# Fitting an antibody to a mixed aromatic and acidic surface

This site posed a problem of mixed chemistry. Phenylalanine rings, which favor burial, lay among acidic and polar side chains, which are costly to strip of water unless given new partners. The target was an AbrB/MazE/SpoVT family DNA-binding domain-containing protein from Salipaludibacillus agaradhaerens, possibly just one domain of it, and the binder was an antibody Fv. Every structure and outcome here came from computation, not measurement.

Target sequence: MENAHHLTLINTHLTCTFSRHQTVRLPYELRKKLPFLQRESVSVIFGDNQHEIKIVRPGPESYHNEMSVNKNGTIRIPSEIKKFMSIKEGDVLSIFLFHNHEGLVLYRC

Starting Fv: VH: EVQLVQSGAEVKKPGASVKVSCKASGYTFTSYAISWVRQAPGQRLEWMGYIRPSNGNTKYNEKFTGRVTITRDTSASTAYMELSSLRSEDTAVYYCAREKRLPGPSGSYTLAYWGQGTLVTVSS VL: DIQMTQSPSSLSASVGDRVTITCRASQDIRHYVNWYQQKPGKAPKLLLYYTKLLESGVPSRFSGSGSGTDYTLTISSLQPEDFATYFCQQMRSLPTTFGGGTKVEIK

The two are predicted to dock like this:
């Protein structure tokens, strides 16, 4: 099923880059529009396949997966996700938004 | 070294209750969920439920709802599983197991550390 | 509930053999699969989690793959200590469920 998840997501046409410090930095124009990114932390979790990362509002069971969002929009990616996706420094991730604006998908093609 | 040490084997009559303990050491007890899983002789594993020790929140397999109660004592670093209205088909080894921390909504169900098991025999 | 069907239920193999065990879920489980080893009278031991990630201390001869409903555990060169029962677990939805197991025996 090629890219079926794109049928339910909004393409922001923005990207971020995986850093040598295992972080991504979300663009300011995205962060200012999304209340859940203005909180202290988010939940960073496995996507539905090896090409995706989900970033969502923390829930009651997310305290193990909760990552700080620092002042410039930088978020650390858990090592397990890096390993599962085989993500490397410099990889570019396209940013998709949930239609309800409560989460993001970072996609590496 | 993470260890989970369970209480000893029990023999019970039908209709009774059993309470199995699971004492944790080697880590911060309140930081990881503990599941209870049973295995009848020659059968597959069955997940019974879990507890988050930090707040006492539980989730149960509906198969056991109404008969299973999972609790904890944070001062003793100990989790408990109580199964009531015992039947002969409840004869099994009962395990406690601690989650592995994973980045996902189902991370609490990956069971990296296991107790030694407690045999509960239900016979008349 | 998501049903997990393992095959084969048992197999006989020699030291050095390549062993493949499969697990089929009744619906898509999106890589939410763990694999465990269990020896008689012992608690299960986690081998692989999230389809293919190797647990610390587990030898690299164990590997996992799959997608959708079909998942595989492979032992590339069977060792004497690998004769045991192996089972999968889905963690896509509650209740988390386990396969019926595959007993690997000496030929």
């Amino acid at each position: 099923m090629e890219n079926a998840h794109h049928l339910t997501l909004i393409n922001t046409h923005l990207t971020c880059t995986f850093s040598r410090h295992q972080t991504v930095r979300l663009p300011y124009e995205l962060r200012k529009k999304l209340p859940f990114l203005q909180r202290e932390s988010v939940s960073v979790i496995f996507g539905d396949n090896q090409h995706e990362i989900k970033i969502v509002r923390p829930g009651p069971e997310s305290y193990h997966n909760e990552m700080s969002v620092n002042k410039n929009g930088t978020i650390r990616i858990p090592s397990e996700i890096k390993k599962f996706m085989s993500i490397k420094e410099g990889d570019v991730l396209s940013i998709f938004l949930f239609h309800n604006h409560e989460g993001l998908v970072l996609y590496r093609c | 070294e993470v260890q989970l040490v369970q209480s000893g084997a029990e023999v019970k009559k039908p209709g009774a209750s059993v309470k199995v303990s699971c004492k944790a050491s080697g880590y911060t007890f309140t930081s990881y969920a503990i599941s209870w899983v049973r295995q009848a002789p020659g059968q597959r594993l069955e997940w019974m439920g879990y507890i988050r020790p930090s707040n006492g929140n539980t989730k149960y397999n509906e198969k056991f709802t109404g008969r299973v109660t999972i609790t904890r004592d944070t001062s003793a670093s100990t989790a408990y599983m109580e199964l009531s209205s015992l039947r002969s088909e409840d004869t099994a080894v009962y395990y406690c197991a601690r989650e592995k921390r994973l980045p996902g909504p189902s991370g609490s169900y990956t069971l990296a550390y296991w107790g030694q098991g407690t045999l509960v025999t239900v016979s008349s | 509930d998501i049903q997990m069907t393992q095959s084969p239920s048992s197999l006989s193999a020699s030291v050095g053999d390549r062993v493949t065990i499969t697990c089929r879920a009744s619906q898509d489980i999106r890589h939410y699969v763990n694999w465990y080893q269990q020896k008689p009278g012992k608690a299960p031991k986690l081998l692989l989690y999230y389809t293919k990630l190797l647990e610390s201390g587990v030898p690299s001869r164990f590997s996992g793959s799959g997608s959708g409903t079909d998942y595989t555990l492979t032992i590339s060169s069977l060792q004497p200590e690998d004769f045991a029962t192996y089972f999968c677990q889905q963690m896509r939805s509650l209740p988390t469920t386990f396969g019926g197991g595959t007993k690997v025996e000496i030929k």

Numbering runs sequentially along each chain. H: and L: mark the antibody's heavy and light chains, and unprefixed residues belong to the target. Each candidate was built on the best design so far, the incumbent, and compared with it.

## The light-chain flank and heavy-chain rim

The first candidate, L:Y49N/L:K52N, was predicted to bind far worse. Framework residue L:Tyr49 had grazed Glu80, while L:Lys52 in CDR-L2 had hydrogen-bonded to Gln50 and rested against Phe84. With the asparagines, the model could not place the antibody reliably. Shorter side chains may have lacked the reach, though neither edit was tested alone.

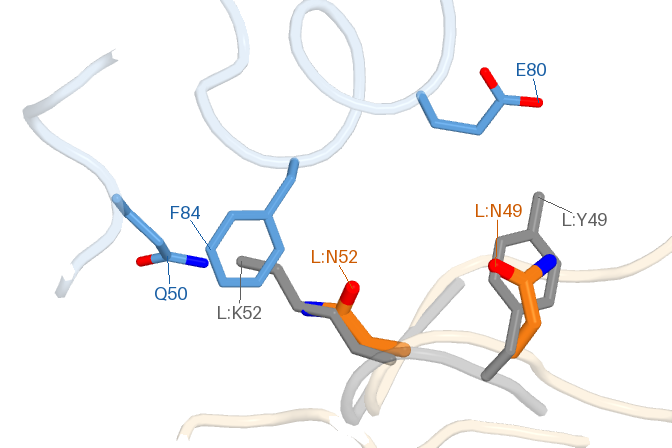
L:Y49N/L:K52N near Gln50, Glu80 and Phe84, with old side chains gray, new ones orange and target residues blue. Throughout, dashed lines are the polar contacts of just the one model drawn; the text follows the consensus of the predictions, so the two can differ.

With H:R52G/L:Y49R, computed binding went down. Glycine removed the CDR-H2 side chain that had formed a salt bridge with Glu61, and arginine replaced the tyrosine beside Glu80. No dependable pose emerged. Losing the charge pair was a plausible cause, but the light-chain edit could also have contributed.

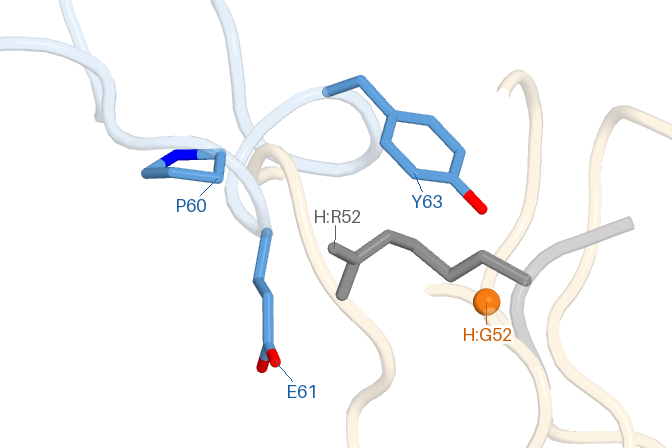
H:R52G, laid onto the incumbent's pose, with Pro60, Glu61 and Tyr63.

H:S31I in CDR-H1 left predicted binding essentially unchanged. The serine had only brushed Tyr63 and His64, and the isoleucine made no lasting contact, so little seemed to be at stake. The starting design remained the incumbent.

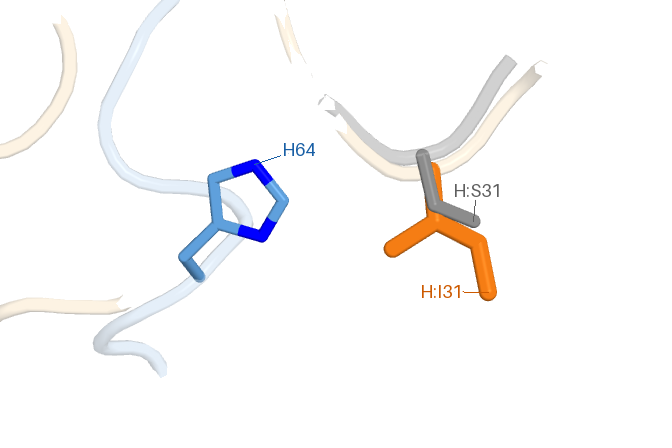
H:S31I near His64.

## CDR-H3 and the hydrophobic patch

H:Y109Q outperformed the starting design in silico and became the incumbent. Neither residue at this CDR-H3 position touched the target steadily, and the hydrogen bond from H:Glu99 to His64 disappeared. The contacts did not explain the gain, which may have come from the shape of the loop.

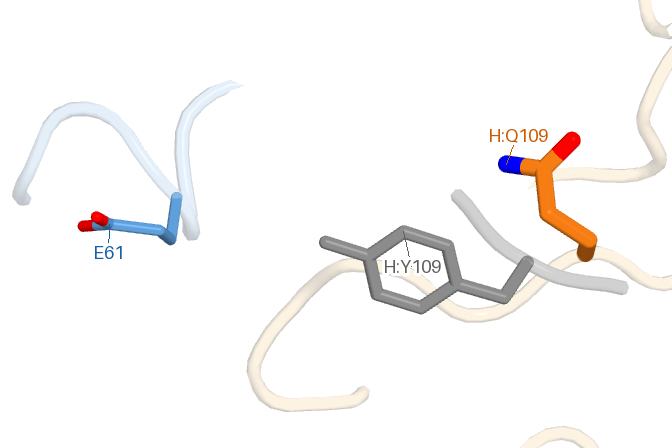
H:Y109Q with Glu61.

Next door, H:T110I was far less likely to bind, by the model. The threonine had no steady target contact, yet isoleucine left the complex without a trustworthy pose. An indirect effect on the base of the loop was possible.

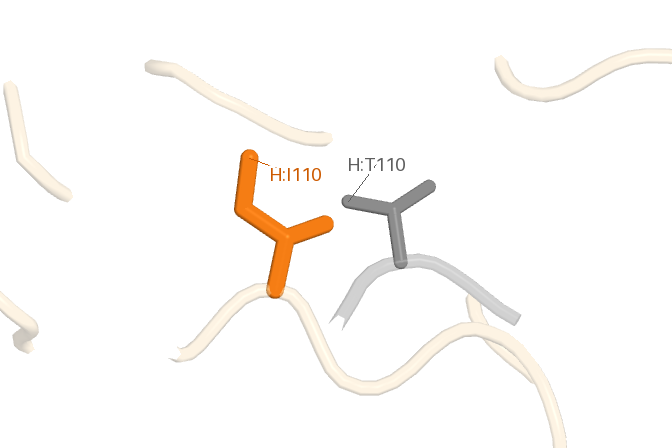
H:T110I, with no target residue close enough to draw.

Computed binding fell sharply with H:P103F. The proline had nestled among Phe46, Asn65, Pro78, Glu80 and Ile81, with a backbone-to-backbone hydrogen bond to Phe46. The phenylalanine version could not be docked with confidence. Proline is compact and restrains the backbone, so a large aromatic ring probably both crowded the pocket and loosened the loop.

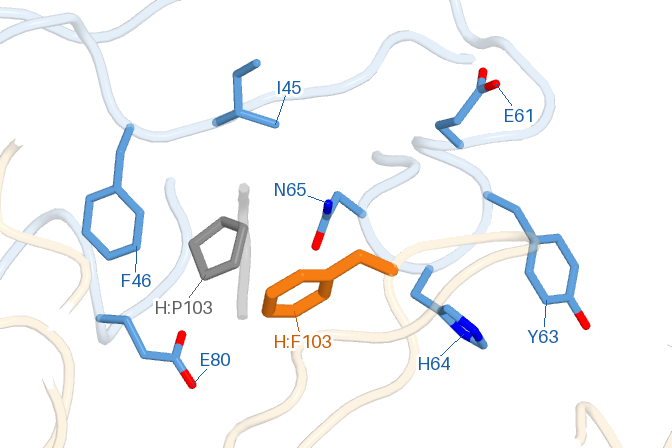
H:P103F, laid onto the incumbent's pose, with Ile45, Phe46, Glu61, Tyr63, His64, Asn65 and Glu80.

L:R30N/L:L53D underperformed badly in silico. L:Arg30 in CDR-L1 had formed a salt bridge with Asp48, and L:Leu53 in CDR-L2 had lain across Glu80, Lys83 and Phe84. The candidate's placement was uncertain. Either edit could have been responsible, since one removed a complementary charge and the other put a carboxylate beside an acid and an aromatic ring.

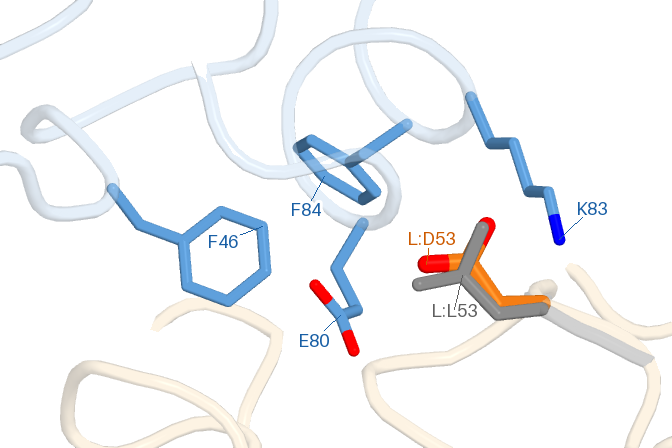
L:L53D, laid onto the incumbent's pose, with Phe46, Glu80, Lys83 and Phe84.

H:L102R was predicted to bind much worse. The leucine had lightly touched Phe46, Asn65 and Glu80, and arginine yielded no reliable complex. Although Glu80 offered an opposite charge, a long cationic side chain apparently fitted poorly here.

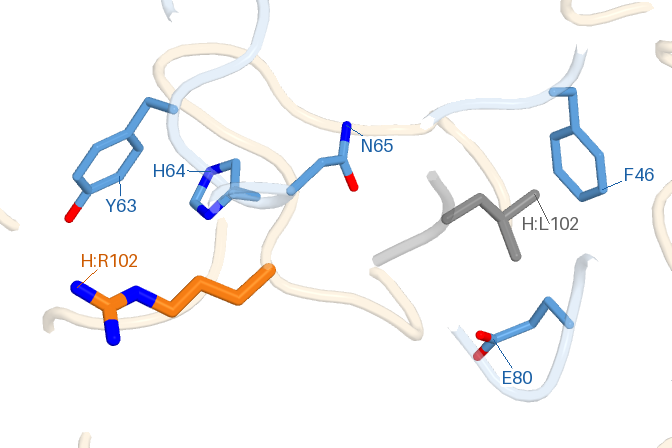
H:L102R, laid onto the incumbent's pose, with Phe46, Tyr63, His64, Asn65 and Glu80.

At the same position, H:L102I raised computed binding and was carried forward. Isoleucine settled against Phe46, which leucine had merely skimmed. H:Gly104 gained a backbone-to-backbone hydrogen bond with His64 and L:Tyr49 closed onto Glu80, although L:Lys52 lost its bond to Gln50. Branching nearer the backbone may have seated the loop better while keeping the position nonpolar.

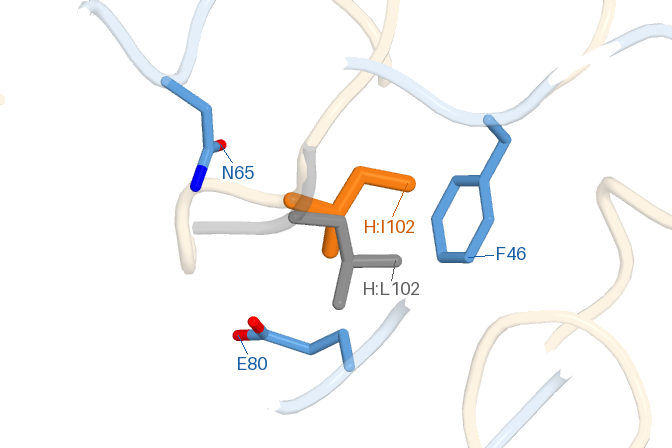
H:L102I with Phe46, Asn65 and Glu80.

L:L53V made the antibody much less likely to bind, by the model. Leucine had spanned Glu80, Lys83 and Phe84 on the target's helix, whereas valine reached only Lys83. Hydrophobicity alone seemed insufficient, and the position appeared to need leucine's length too.

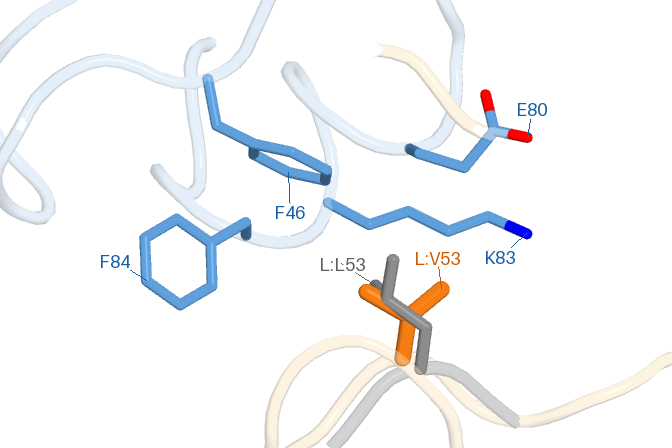
L:L53V with Phe46, Glu80, Lys83 and Phe84.

## Around His64 and Phe84

The candidate H:N55L/H:R101Y was predicted to bind far worse. In CDR-H2, leucine gave up the asparagine's faint contact with Glu61. In CDR-H3, where arginine had leaned on His64, tyrosine lay against His64 and Asn65 and hydrogen-bonded to the former's backbone and to the latter. H:Glu99 and H:Gly104 also gained bonds, to His64 and Asn65 respectively.

However, the pose shifted. H:Arg52 lost its packing with Glu61, H:Pro103 lost Asn65, and the backbone bond between H:Gly104 and His64 broke. The new bonds apparently did not make up for this rearrangement, which could not be assigned to either edit.

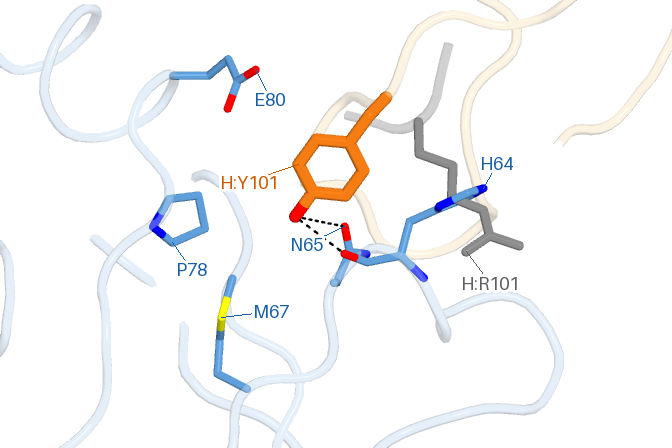
H:R101Y with His64, Asn65, Met67, Pro78 and Glu80.

H:R101Q/H:I102T also underperformed by a wide margin in silico. Glutamine traded arginine's packing with His64 for a hydrogen bond to its backbone. Threonine lost isoleucine's hold on Phe46 and only grazed His64 and Asn65. The pose moved, breaking the backbone bonds from H:Gly104 to His64 and from H:Ser106 to Ser62. This fitted a preference for a nonpolar residue at H:102, without isolating it.

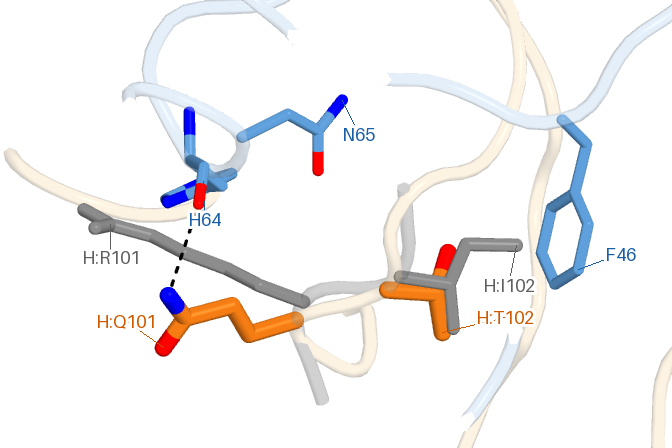
H:R101Q/H:I102T with Phe46, His64 and Asn65.

Computed binding went up with H:R101K/L:H31F, which became the incumbent. Lysine kept both arginine's positive charge and its contact with His64. In CDR-L1, histidine had touched Phe84, and phenylalanine retained that contact while adding Asn49. A less polar ring plausibly suited its aromatic neighbor, but the gain belonged to the pair of edits.

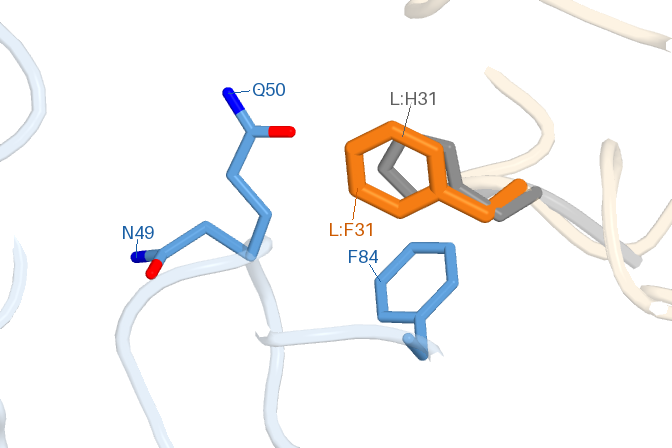
L:H31F with Asn49, Gln50 and Phe84.

## The CDR-H3 backbone and its surroundings

H:A33P/H:S108I was predicted to bind worse. Neither position, in CDR-H1 and CDR-H3 respectively, held a steady target contact before or after. Even so, H:Gly104 exchanged its backbone bond with His64 for one to Asn65, H:Pro103 lost Asn65, and H:Asn55 lost a hydrogen bond to Glu61. The effect was presumably transmitted through the loops.

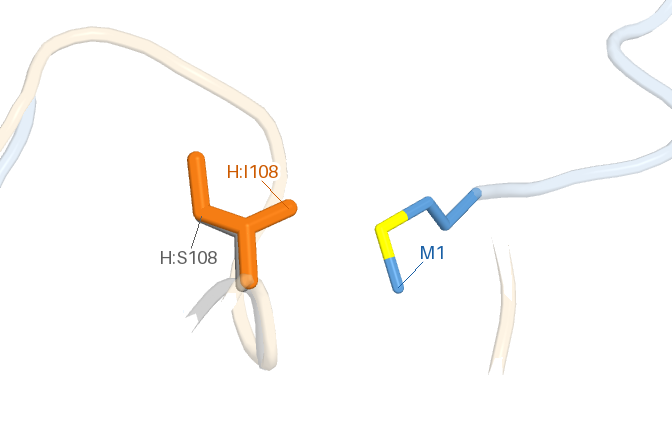
H:S108I with Met1.

With H:G104Y, binding was less likely, by the model. Tyrosine met Phe46, and H:Pro105 gained contact with Ile45, but the backbone at H:104 now bonded to Asn65 instead of His64. The bonds from H:Ser106 to Ser62 and from H:Asn55 to Glu61 vanished, as did the contact between H:Pro103 and Asn65. Glycine's small size and backbone freedom probably mattered more than the added packing.

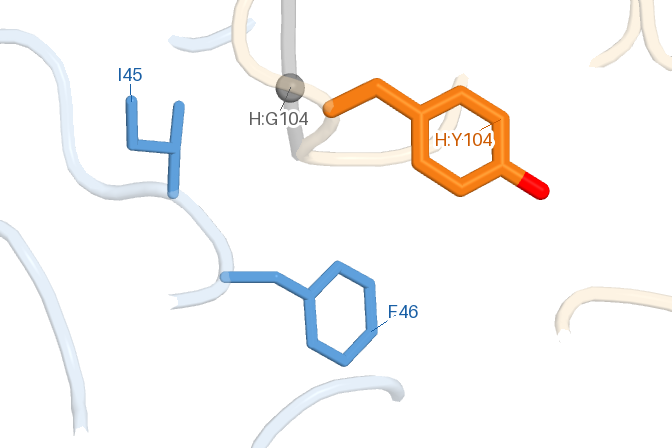
H:G104Y with Ile45 and Phe46.

H:S108I alone performed about the same as the incumbent in silico and was not kept. Neither serine nor isoleucine engaged the target steadily. This suggested that the earlier paired loss came from H:A33P, by itself or in combination.

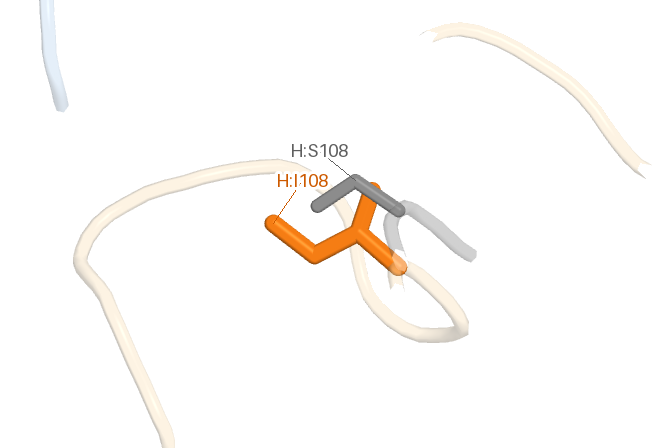
H:S108I, with no target residue near enough to draw.

## The assembled interface

The best design carried H:R101K/H:L102I/H:Y109Q/L:H31F. It was predicted to bind far better than the starting antibody, with a confidently modelled interface.

Final Fv: VH: EVQLVQSGAEVKKPGASVKVSCKASGYTFTSYAISWVRQAPGQRLEWMGYIRPSNGNTKYNEKFTGRVTITRDTSASTAYMELSSLRSEDTAVYYCAREKKIPGPSGSQTLAYWGQGTLVTVSS VL: DIQMTQSPSSLSASVGDRVTITCRASQDIRFYVNWYQQKPGKAPKLLLYYTKLLESGVPSRFSGSGSGTDYTLTISSLQPEDFATYFCQQMRSLPTTFGGGTKVEIK

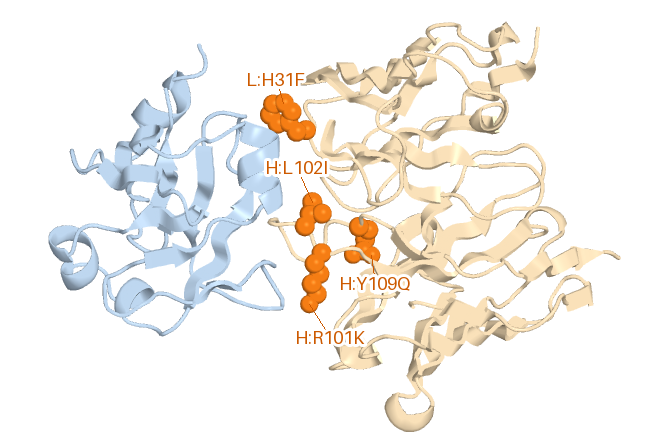
The final complex, with the target pale blue, the binder pale orange and side chains that differ from the start as orange spheres.

The predictions favored a compact, nonpolar CDR-H3 core, with isoleucine at H:102 against Phe46 and proline at H:103 in the pocket that included Pro78 and Ile81. Glycine at H:104 and serine at H:106 paired their backbones with His64 and Ser62, while lysine at H:101 lay against His64. Glutamine was preferred to tyrosine at H:109, for reasons the contacts left open.

On the light chain, the favored design surrounded Phe84 with L:Phe31, L:Tyr50, L:Lys52 and the full reach of L:Leu53, and set L:Tyr49 against Glu80. Acids at the rim had complementary partners, though these were never tested singly: L:Arg30 for Asp48, and H:Arg52, H:Asn55 and H:Asn57 for Glu61.

The predictions argued against aromatic bulk at H:103 or H:104, arginine at H:102, a shorter side chain at L:53 and isoleucine at H:110. They also disfavored new contacts that came at the expense of the backbone pairing between CDR-H3 and the target.